# Substitutions in a minibinder against a phage gp6-like head-tail connector protein

The target was the phage gp6-like head-tail connector protein from Alphaproteobacteria.

Target sequence: MVDLVTVEEANDHLRLDLEGNDDEFDDERLPDLELKIAQASDIVVGYLKKPDNTWTAQSVPPAIKAATLLVLSALWEDREGTGDGDFLRPDGAVARLLVRHRDPAIA

Starting binder sequence: SMIKKMERILEGSVMRLAELMELIIEAKKEDKEIAREAYDLFEDLTKIIIKQNKVLAKMKRRAAARNGGGNQ

Predicted complex (target, then binder):
Amino acid sequence: MVDLVTVEEANDHLRLDLEGNDDEFDDERLPDLELKIAQASDIVVGYLKKPDNTWTAQSVPPAIKAATLLVLSALWEDREGTGDGDFLRPDGAVARLLVRHRDPAIA
Amino acid sequence: SMIKKMERILEGSVMRLAELMELIIEAKKEDKEIAREAYDLFEDLTKIIIKQNKVLAKMKRRAAARNGGGNQ
């Protein structure tokens, strides 16, 4: 599984300040954040049906990174992991953000 | 209908979110302060999108309940 966003990007996005007063990520929340980054990445990749993609956090298209961060925000806000399927609906935010990458050849 | 209006609102927000990410990636190369400010906006828009999704889903559930009679 390749994470589509880095811990640094997720930290900035969610404003967690994991490094505190230095550049070390030693906050106790780091394992949970790493898990949710992997979950968000897996959700997006699964939605696109591209398990064999070659993307990295540095090469991922901007819309896919945005979708990953959007899913991450939803997971982080709902830390109970109840999974609101709204983001995965065919007419939901993730689908709308990713439409250009599912089938870019269709007019 | 109200659902279609909400869908258009959500689609516009998501398009802006993708554009903000493009801006963030560009800004990181030129001006880290601007990149940080753009991330702040991205986070705010993400929170708005989450709420928009919840409202849309609720509207659709309520519409389905009215059409189906709800209790079979």
């Amino acid at each position: 599984m390749v994470d589509l966003v880095t811990v640094e990007e997720a930290n900035d996005h969610l404003r967690l300040d994991l490094e505190g007063n230095d550049d070390e990520f030693d906050d106790e929340r780091l394992p949970d954040l790493e898990l949710k980054i992997a979950q968000a990445s897996d959700i997006v990749v699964g939605y696109l049906k591209k398990p064999d993609n070659t993307w990295t956090a540095q090469s991922v298209p901007p819309a896919i990174k945005a979708a990953t961060l959007l899913v991450l925000s939803a997971l982080w806000e709902d830390r109970e992991g109840t999974g609101d399927g709204d983001f995965l609906r065919p007419d939901g935010a993730v689908a709308r953000l990713l439409v250009r990458h599912r089938d870019p050849a269709i007019a | 209908s109200m659902i279609k209006k909400m869908e258009r609102i959500l689609e516009g927000s998501v398009m802006r979110l993708a554009e903000l990410m493009e801006l963030i990636i560009e800004a990181k190369k030129e001006d880290k302060e601007i990149a940080r400010e753009a991330y702040d906006l991205f986070e705010d828009l993400t929170k708005i999108i989450i709420k928009q999704n919840k409202v849309l889903a609720k509207m659709k559930r309520r519409a389905a309940a009215r059409n189906g009679g709800g209790n079979q």

All structures and effects on binding reported here were computed, not measured.

## 1. E7D

Binder Glu7, in helix 1, lay against target Arg96. With E7D, recognition of the target was predicted to continue essentially unaltered, and the starting design remained the baseline. Asp7 formed a salt bridge with Arg96, suggesting that either acidic side chain suited this site.

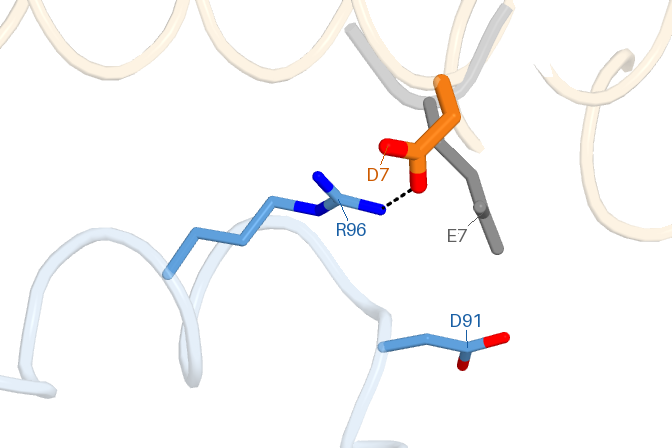
E7D beside target Asp91 and Arg96, with the old side chain in gray, the new one in orange and target residues in blue. Each close-up shows one of several predicted models, with close polar atoms joined by dashes; the discussion ignores those that don't recur across predictions.

## 2. M21L/K60R

Binder Met21, in helix 1, contacted target Pro62, Lys65 and Ala66. Binder Lys60, in helix 2, paired with target Asp91 near the like-charged Arg89. Swapping in M21L/K60R gave a weaker predicted binder, and both were dropped. No reliable binding arrangement emerged. Branched leucine may have fitted less well than flexible methionine, but the two effects were not separated.

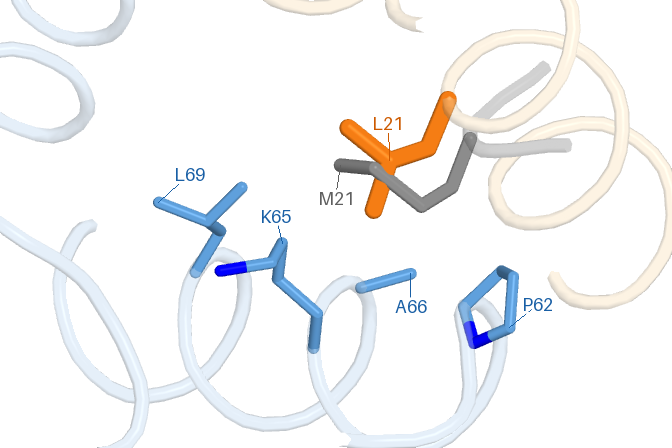
M21L with target Pro62, Lys65, Ala66 and Leu69.

## 3. I50V

Binder Ile50, in helix 2, rested on target Ser73, Ala74 and Phe87. When it was shortened to valine, the computed outcome was a decline in binding, so isoleucine stayed. The variant's placement was uncertain, but losing a methyl group plausibly left this largely nonpolar patch underfilled.

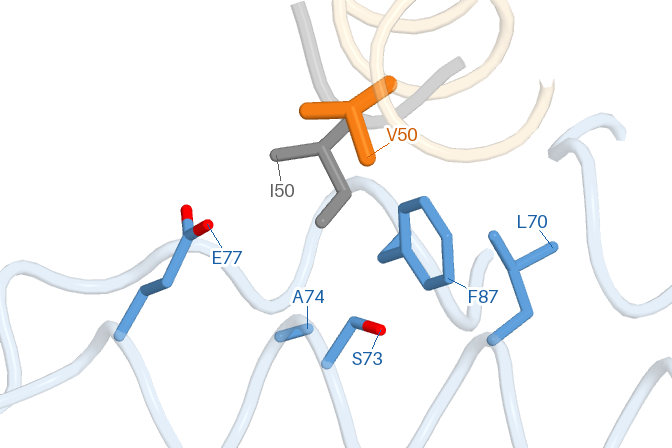
I50V among target Leu70, Ser73, Ala74, Glu77 and Phe87.

## 4. V14L/N53Y

Binder Val14, in helix 1, touched target Ala93, Arg96 and Leu97. Binder Asn53, in helix 2, met target Phe87 and Ala93 and hydrogen-bonded to the latter's backbone. V14L/N53Y was predicted to reduce binding and was not kept. The new contacts could not be assigned. Tyrosine may have crowded the site or forfeited the hydrogen bond, although this step isolated neither substitution.

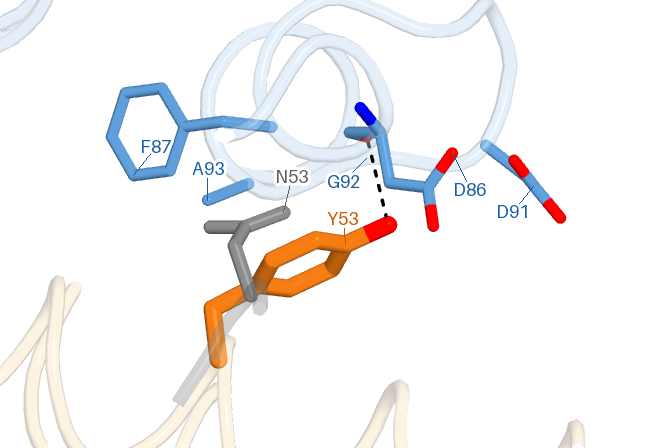
N53Y near target Asp86, Phe87 and Ala93.

## 5. V14Q

Glutamine replaced binder Val14, which lay on target Ala93, Arg96 and Leu97. Modelled binding was far worse than the baseline's, and valine was retained. The complex had no dependable geometry. One possible cause was burial of a polar amide on a mostly nonpolar surface without a suitable hydrogen-bond partner.

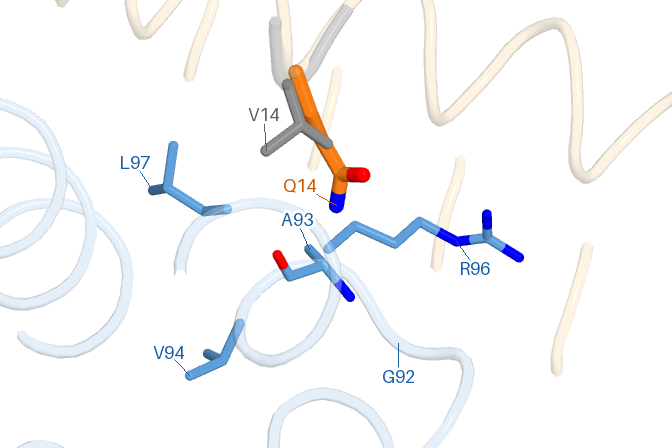
V14Q, overlaid on the baseline's pose, with target Ala93, Arg96 and Leu97.

## 6. L56V

Binder Leu56, in helix 2, only grazed target Asp91. The predicted affinity of L56V was similar to that of the baseline, which was kept. Val56 made no consistent contact with the target, so this position probably contributed little to the interface.

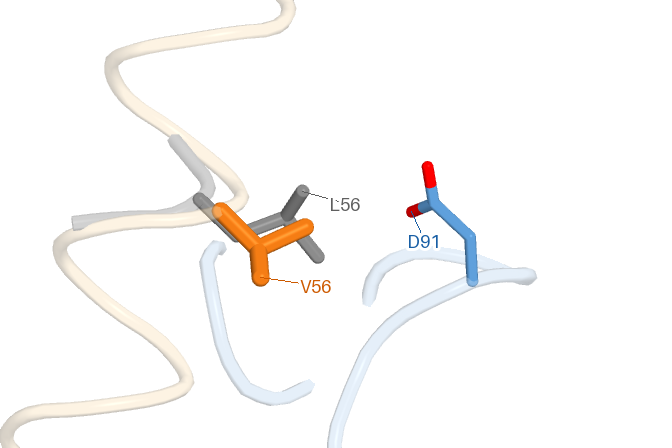
L56V beside target Asp91.

## 7. F42L

Binder Phe42, in helix 2, spanned target His13, Ala66 and Leu69. After F42L, recognition was expected to stay about the same, and phenylalanine was carried forward. Leu42 reached only target His13. A smaller hydrophobic side chain apparently sufficed while the surrounding interface was intact.

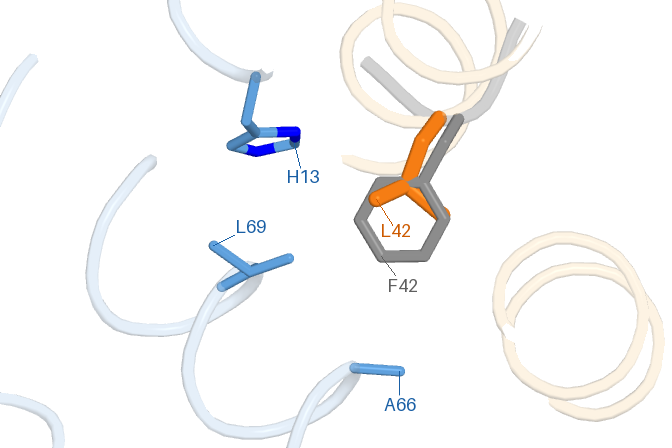
F42L with target His13, Ala66 and Leu69.

## 8. E43S

Binder Glu43, in helix 2, lay against target His13 and Arg15, forming a salt bridge with the arginine. Swapping in serine produced a stronger predicted binder, and E43S entered the baseline. Ser43 gave up the salt bridge but hydrogen-bonded to both the backbone and the side chain of target His13. A small hydroxyl group seemed to suit this close approach better than a carboxylate, which is costly to strip of water.

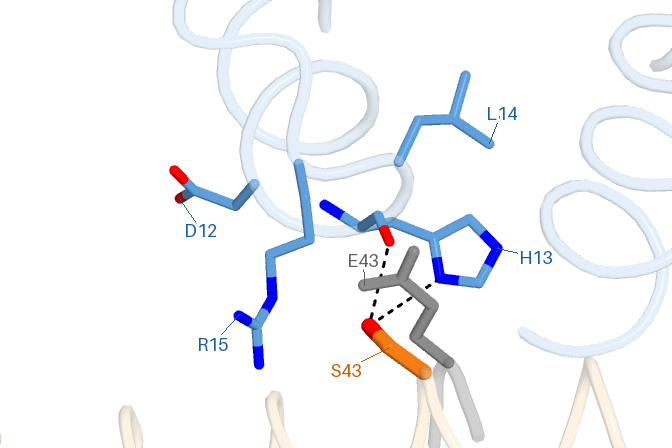
E43S alongside target Asp12, His13, Leu14 and Arg15.

## 9. S43D

Binder Ser43, hydrogen-bonded to target His13, was changed to aspartate. The result was a decline in predicted binding, and serine stayed. Asp43 touched target His13 and restored the salt bridge to Arg15, but the hydrogen bonds to His13 were lost. Both acids had now trailed serine, suggesting that a hydrogen-bond donor mattered more here than charge pairing.

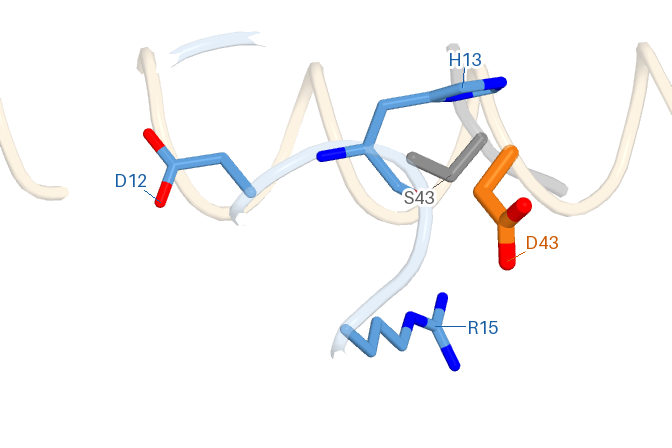
S43D with target Asp12, His13 and Arg15.

## 10. T46L

Binder Thr46, in helix 2, contacted target His13 and Leu70. T46L was predicted to reduce binding sharply and was rejected. The variant could not be placed reliably on the target. Leucine was probably too bulky for this central position, and it also lacked threonine's hydroxyl group.

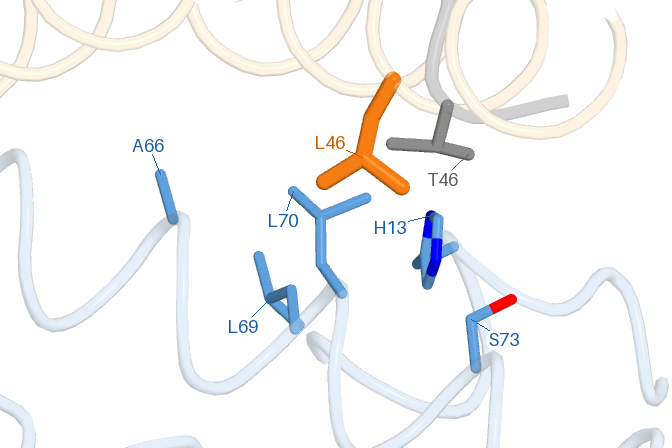
T46L among target His13, Ala66, Leu69, Leu70 and Ser73.

## 11. V14L/E22Q

In the baseline's helix 1, Val14 touched target Arg96 and Leu97, while binder Glu22 touched target Pro62. Computed binding of V14L/E22Q was roughly equivalent, and the baseline stood. Leu14 added a contact with target Ala93 and Gln22 stayed on Pro62, while binder Met15 lost touch with target Arg100. The charge at position 22 appeared dispensable. The apparent tolerance of Leu14 also made N53Y the likelier liability in step 4, although the backgrounds differed.

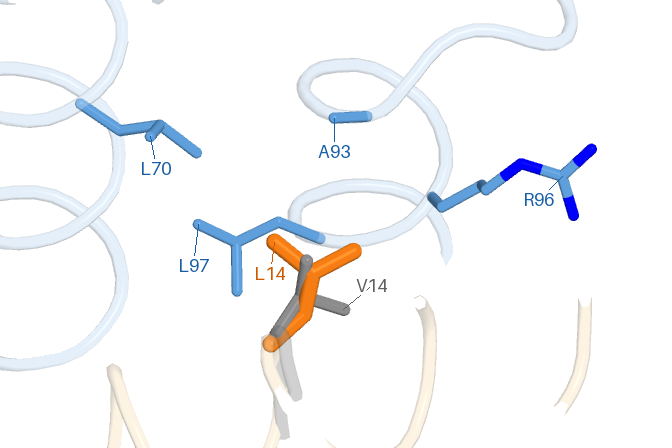
V14L near target Leu70, Ala93, Arg96 and Leu97.

## 12. E7Q/T46Q

Binder Glu7 formed a salt bridge with target Arg96 in this baseline, and binder Thr46 met target His13 and Leu70. E7Q/T46Q had far lower predicted affinity and was discarded. No trustworthy contacts were obtained. Together with step 10, the result suggested little room for a longer side chain at position 46, though loss of the Glu7 charge may have contributed.

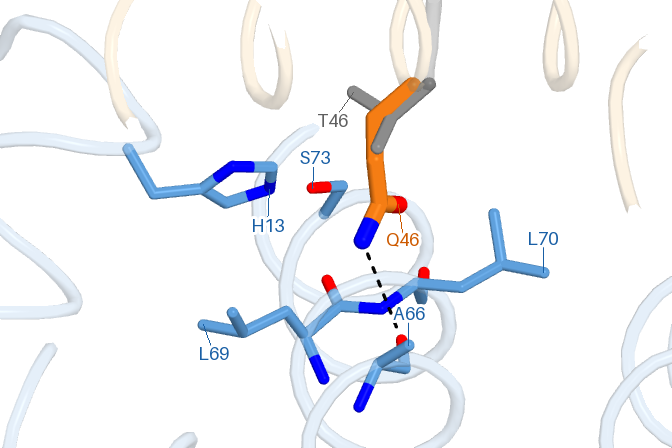
T46Q with target His13, Ala66, Leu69, Leu70 and Ser73.

## 13. L17G/F42S

Binder Leu17, in helix 1, covered target Ala66 and Leu70, and binder Phe42 covered target His13, Ala66 and Leu69. With L17G/F42S, recognition was predicted to deteriorate greatly, and neither was kept. Gly17 merely brushed target Ala66, as Ser42 did His13. New polar contacts, including a salt bridge from binder Arg36 to target Asp12, did not compensate. Loss of hydrophobic packing from both helices was the likely cause, and glycine may also have destabilized helix 1. Each substitution's share was unknown.

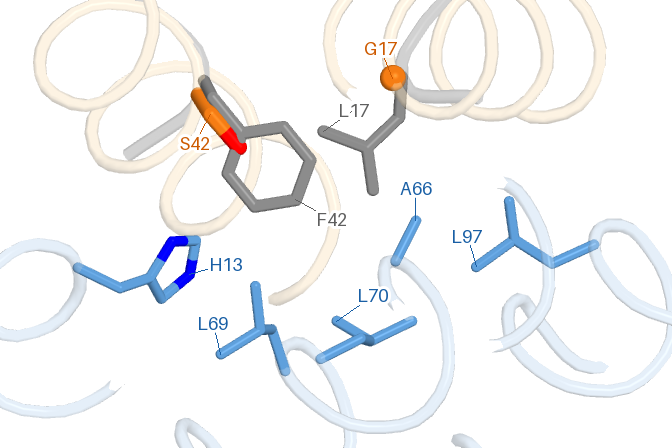
L17G/F42S facing target His13, Ala66, Leu69, Leu70 and Leu97.

## 14. V14Y/A57M

Binder Val14 lay on target Arg96 and Leu97, and binder Ala57, in helix 2, touched target Asp86. Swapping in V14Y/A57M yielded a stronger predicted binder, which became the baseline. Tyr14 nestled against target Ala67, Leu97 and His101 and hydrogen-bonded to His101 and the Ala63 backbone. Met57 stayed on target Asp86, while binder Glu7 and Leu10 lost packing around target Arg96. Unlike glutamine, tyrosine seemed to offer both a broad nonpolar face and enough reach to satisfy its polar tip. Its contribution was not, however, separated from that of Met57.

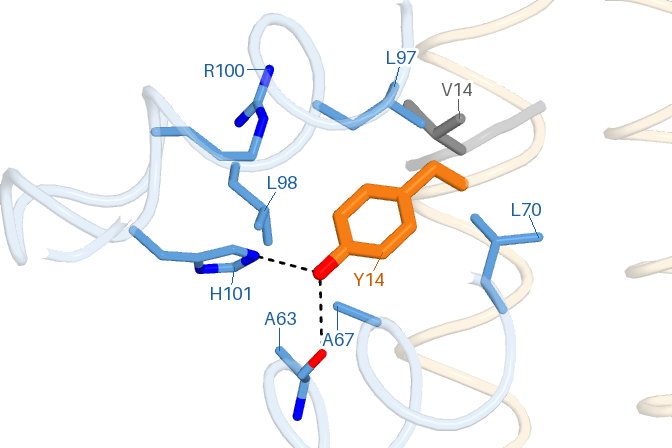
V14Y among target Ala63, Ala67, Leu97 and His101.

## 15. N53K

Binder Asn53 now hydrogen-bonded to target Asp86 and rested against Phe87, both in a loop. Modelled binding of N53K was far worse, and asparagine was retained. No credible arrangement of the complex was found. Despite the nearby acid, a long, charged side chain may have been hard to accommodate beside the target's aromatic ring.

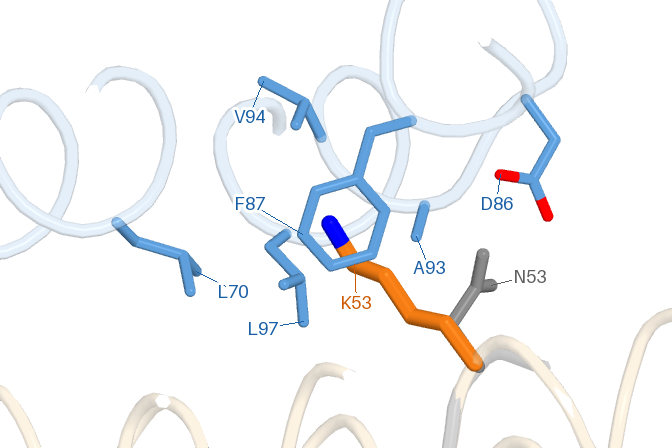
N53K, overlaid on the baseline's pose, with target Leu70, Asp86, Phe87 and Ala93.

## 16. S43D/N53W

Binder Ser43 hydrogen-bonded to the backbone of target His13, and binder Asn53 engaged target Asp86 and Phe87. S43D/N53W was predicted to reduce binding and was set aside. Asp43 paired with target Arg15 and Trp53 lay across target Asp86, Phe87 and Ala93, but both positions lost their hydrogen bonds. S43D alone had been unfavorable in step 9 and could have explained the decline, leaving the effect of tryptophan unresolved.

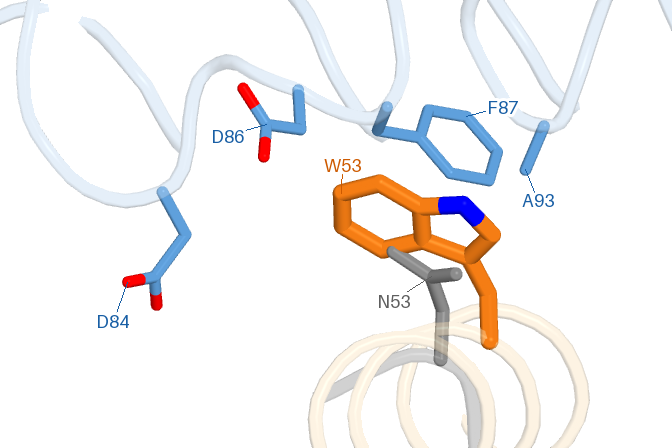
N53W with target Asp84, Asp86, Phe87 and Ala93.

## 17. Y39T

Binder Tyr39, in helix 2, leaned on target His13 and Leu69. Changing it to threonine brought an improvement in predicted binding, and Y39T was kept. Thr39 touched target Asp12 instead. Farther away, binder Leu10 met target Leu97, binder Lys54 hydrogen-bonded to the backbone of target Thr82, and binder Arg61 paired with target Asp86. Removing the ring may have let the binder settle differently, but the local contacts alone did not explain the gain.

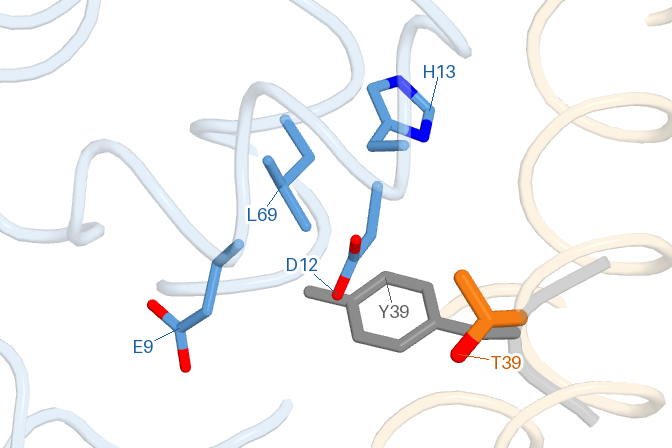
Y39T near target Glu9, Asp12, His13 and Leu69.

## Final design and target preferences

The best design carried V14Y/Y39T/E43S/A57M and was predicted to bind far better than the start, with a confidently modelled interface.

Final binder sequence: SMIKKMERILEGSYMRLAELMELIIEAKKEDKEIAREATDLFSDLTKIIIKQNKVLMKMKRRAAARNGGGNQ

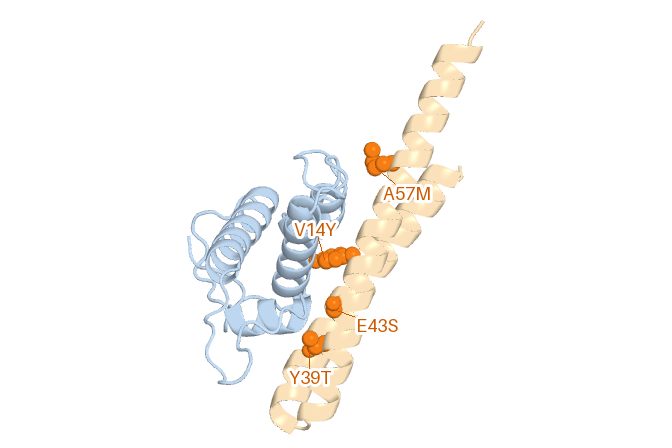
The whole final complex, with the target in pale blue, the binder in pale orange and the side chains that differ from the start as orange spheres.

The predictions favored a hydrophobic core spread over two binder helices. Leu17, Met21, Phe42, Ile49 and Ile50 covered a target surface that included Pro62, Ala66, Leu70 and Phe87. Binder position 42 tolerated leucine, whereas position 50 preferred isoleucine to valine. Position 14 accepted valine or leucine and fared best as tyrosine, introduced together with Met57, where it combined packing with hydrogen bonds to target Ala63 and His101.

Along binder helix 2, the predictions favored compact polar residues: threonine at 39 and 46 and serine at 43, around target Asp12 and His13, and asparagine at 53, beside target Phe87. Salt bridges lined the rim, including those from binder Asp40 and Asp44 to target Arg15, although these were not tested.

The changes to avoid, by the same predictions, were glutamine at binder position 14, an acid at 43, longer side chains at 46, lysine and possibly tyrosine at 53, the M21L/K60R pair, and the joint removal of hydrophobic bulk at 17 and 42.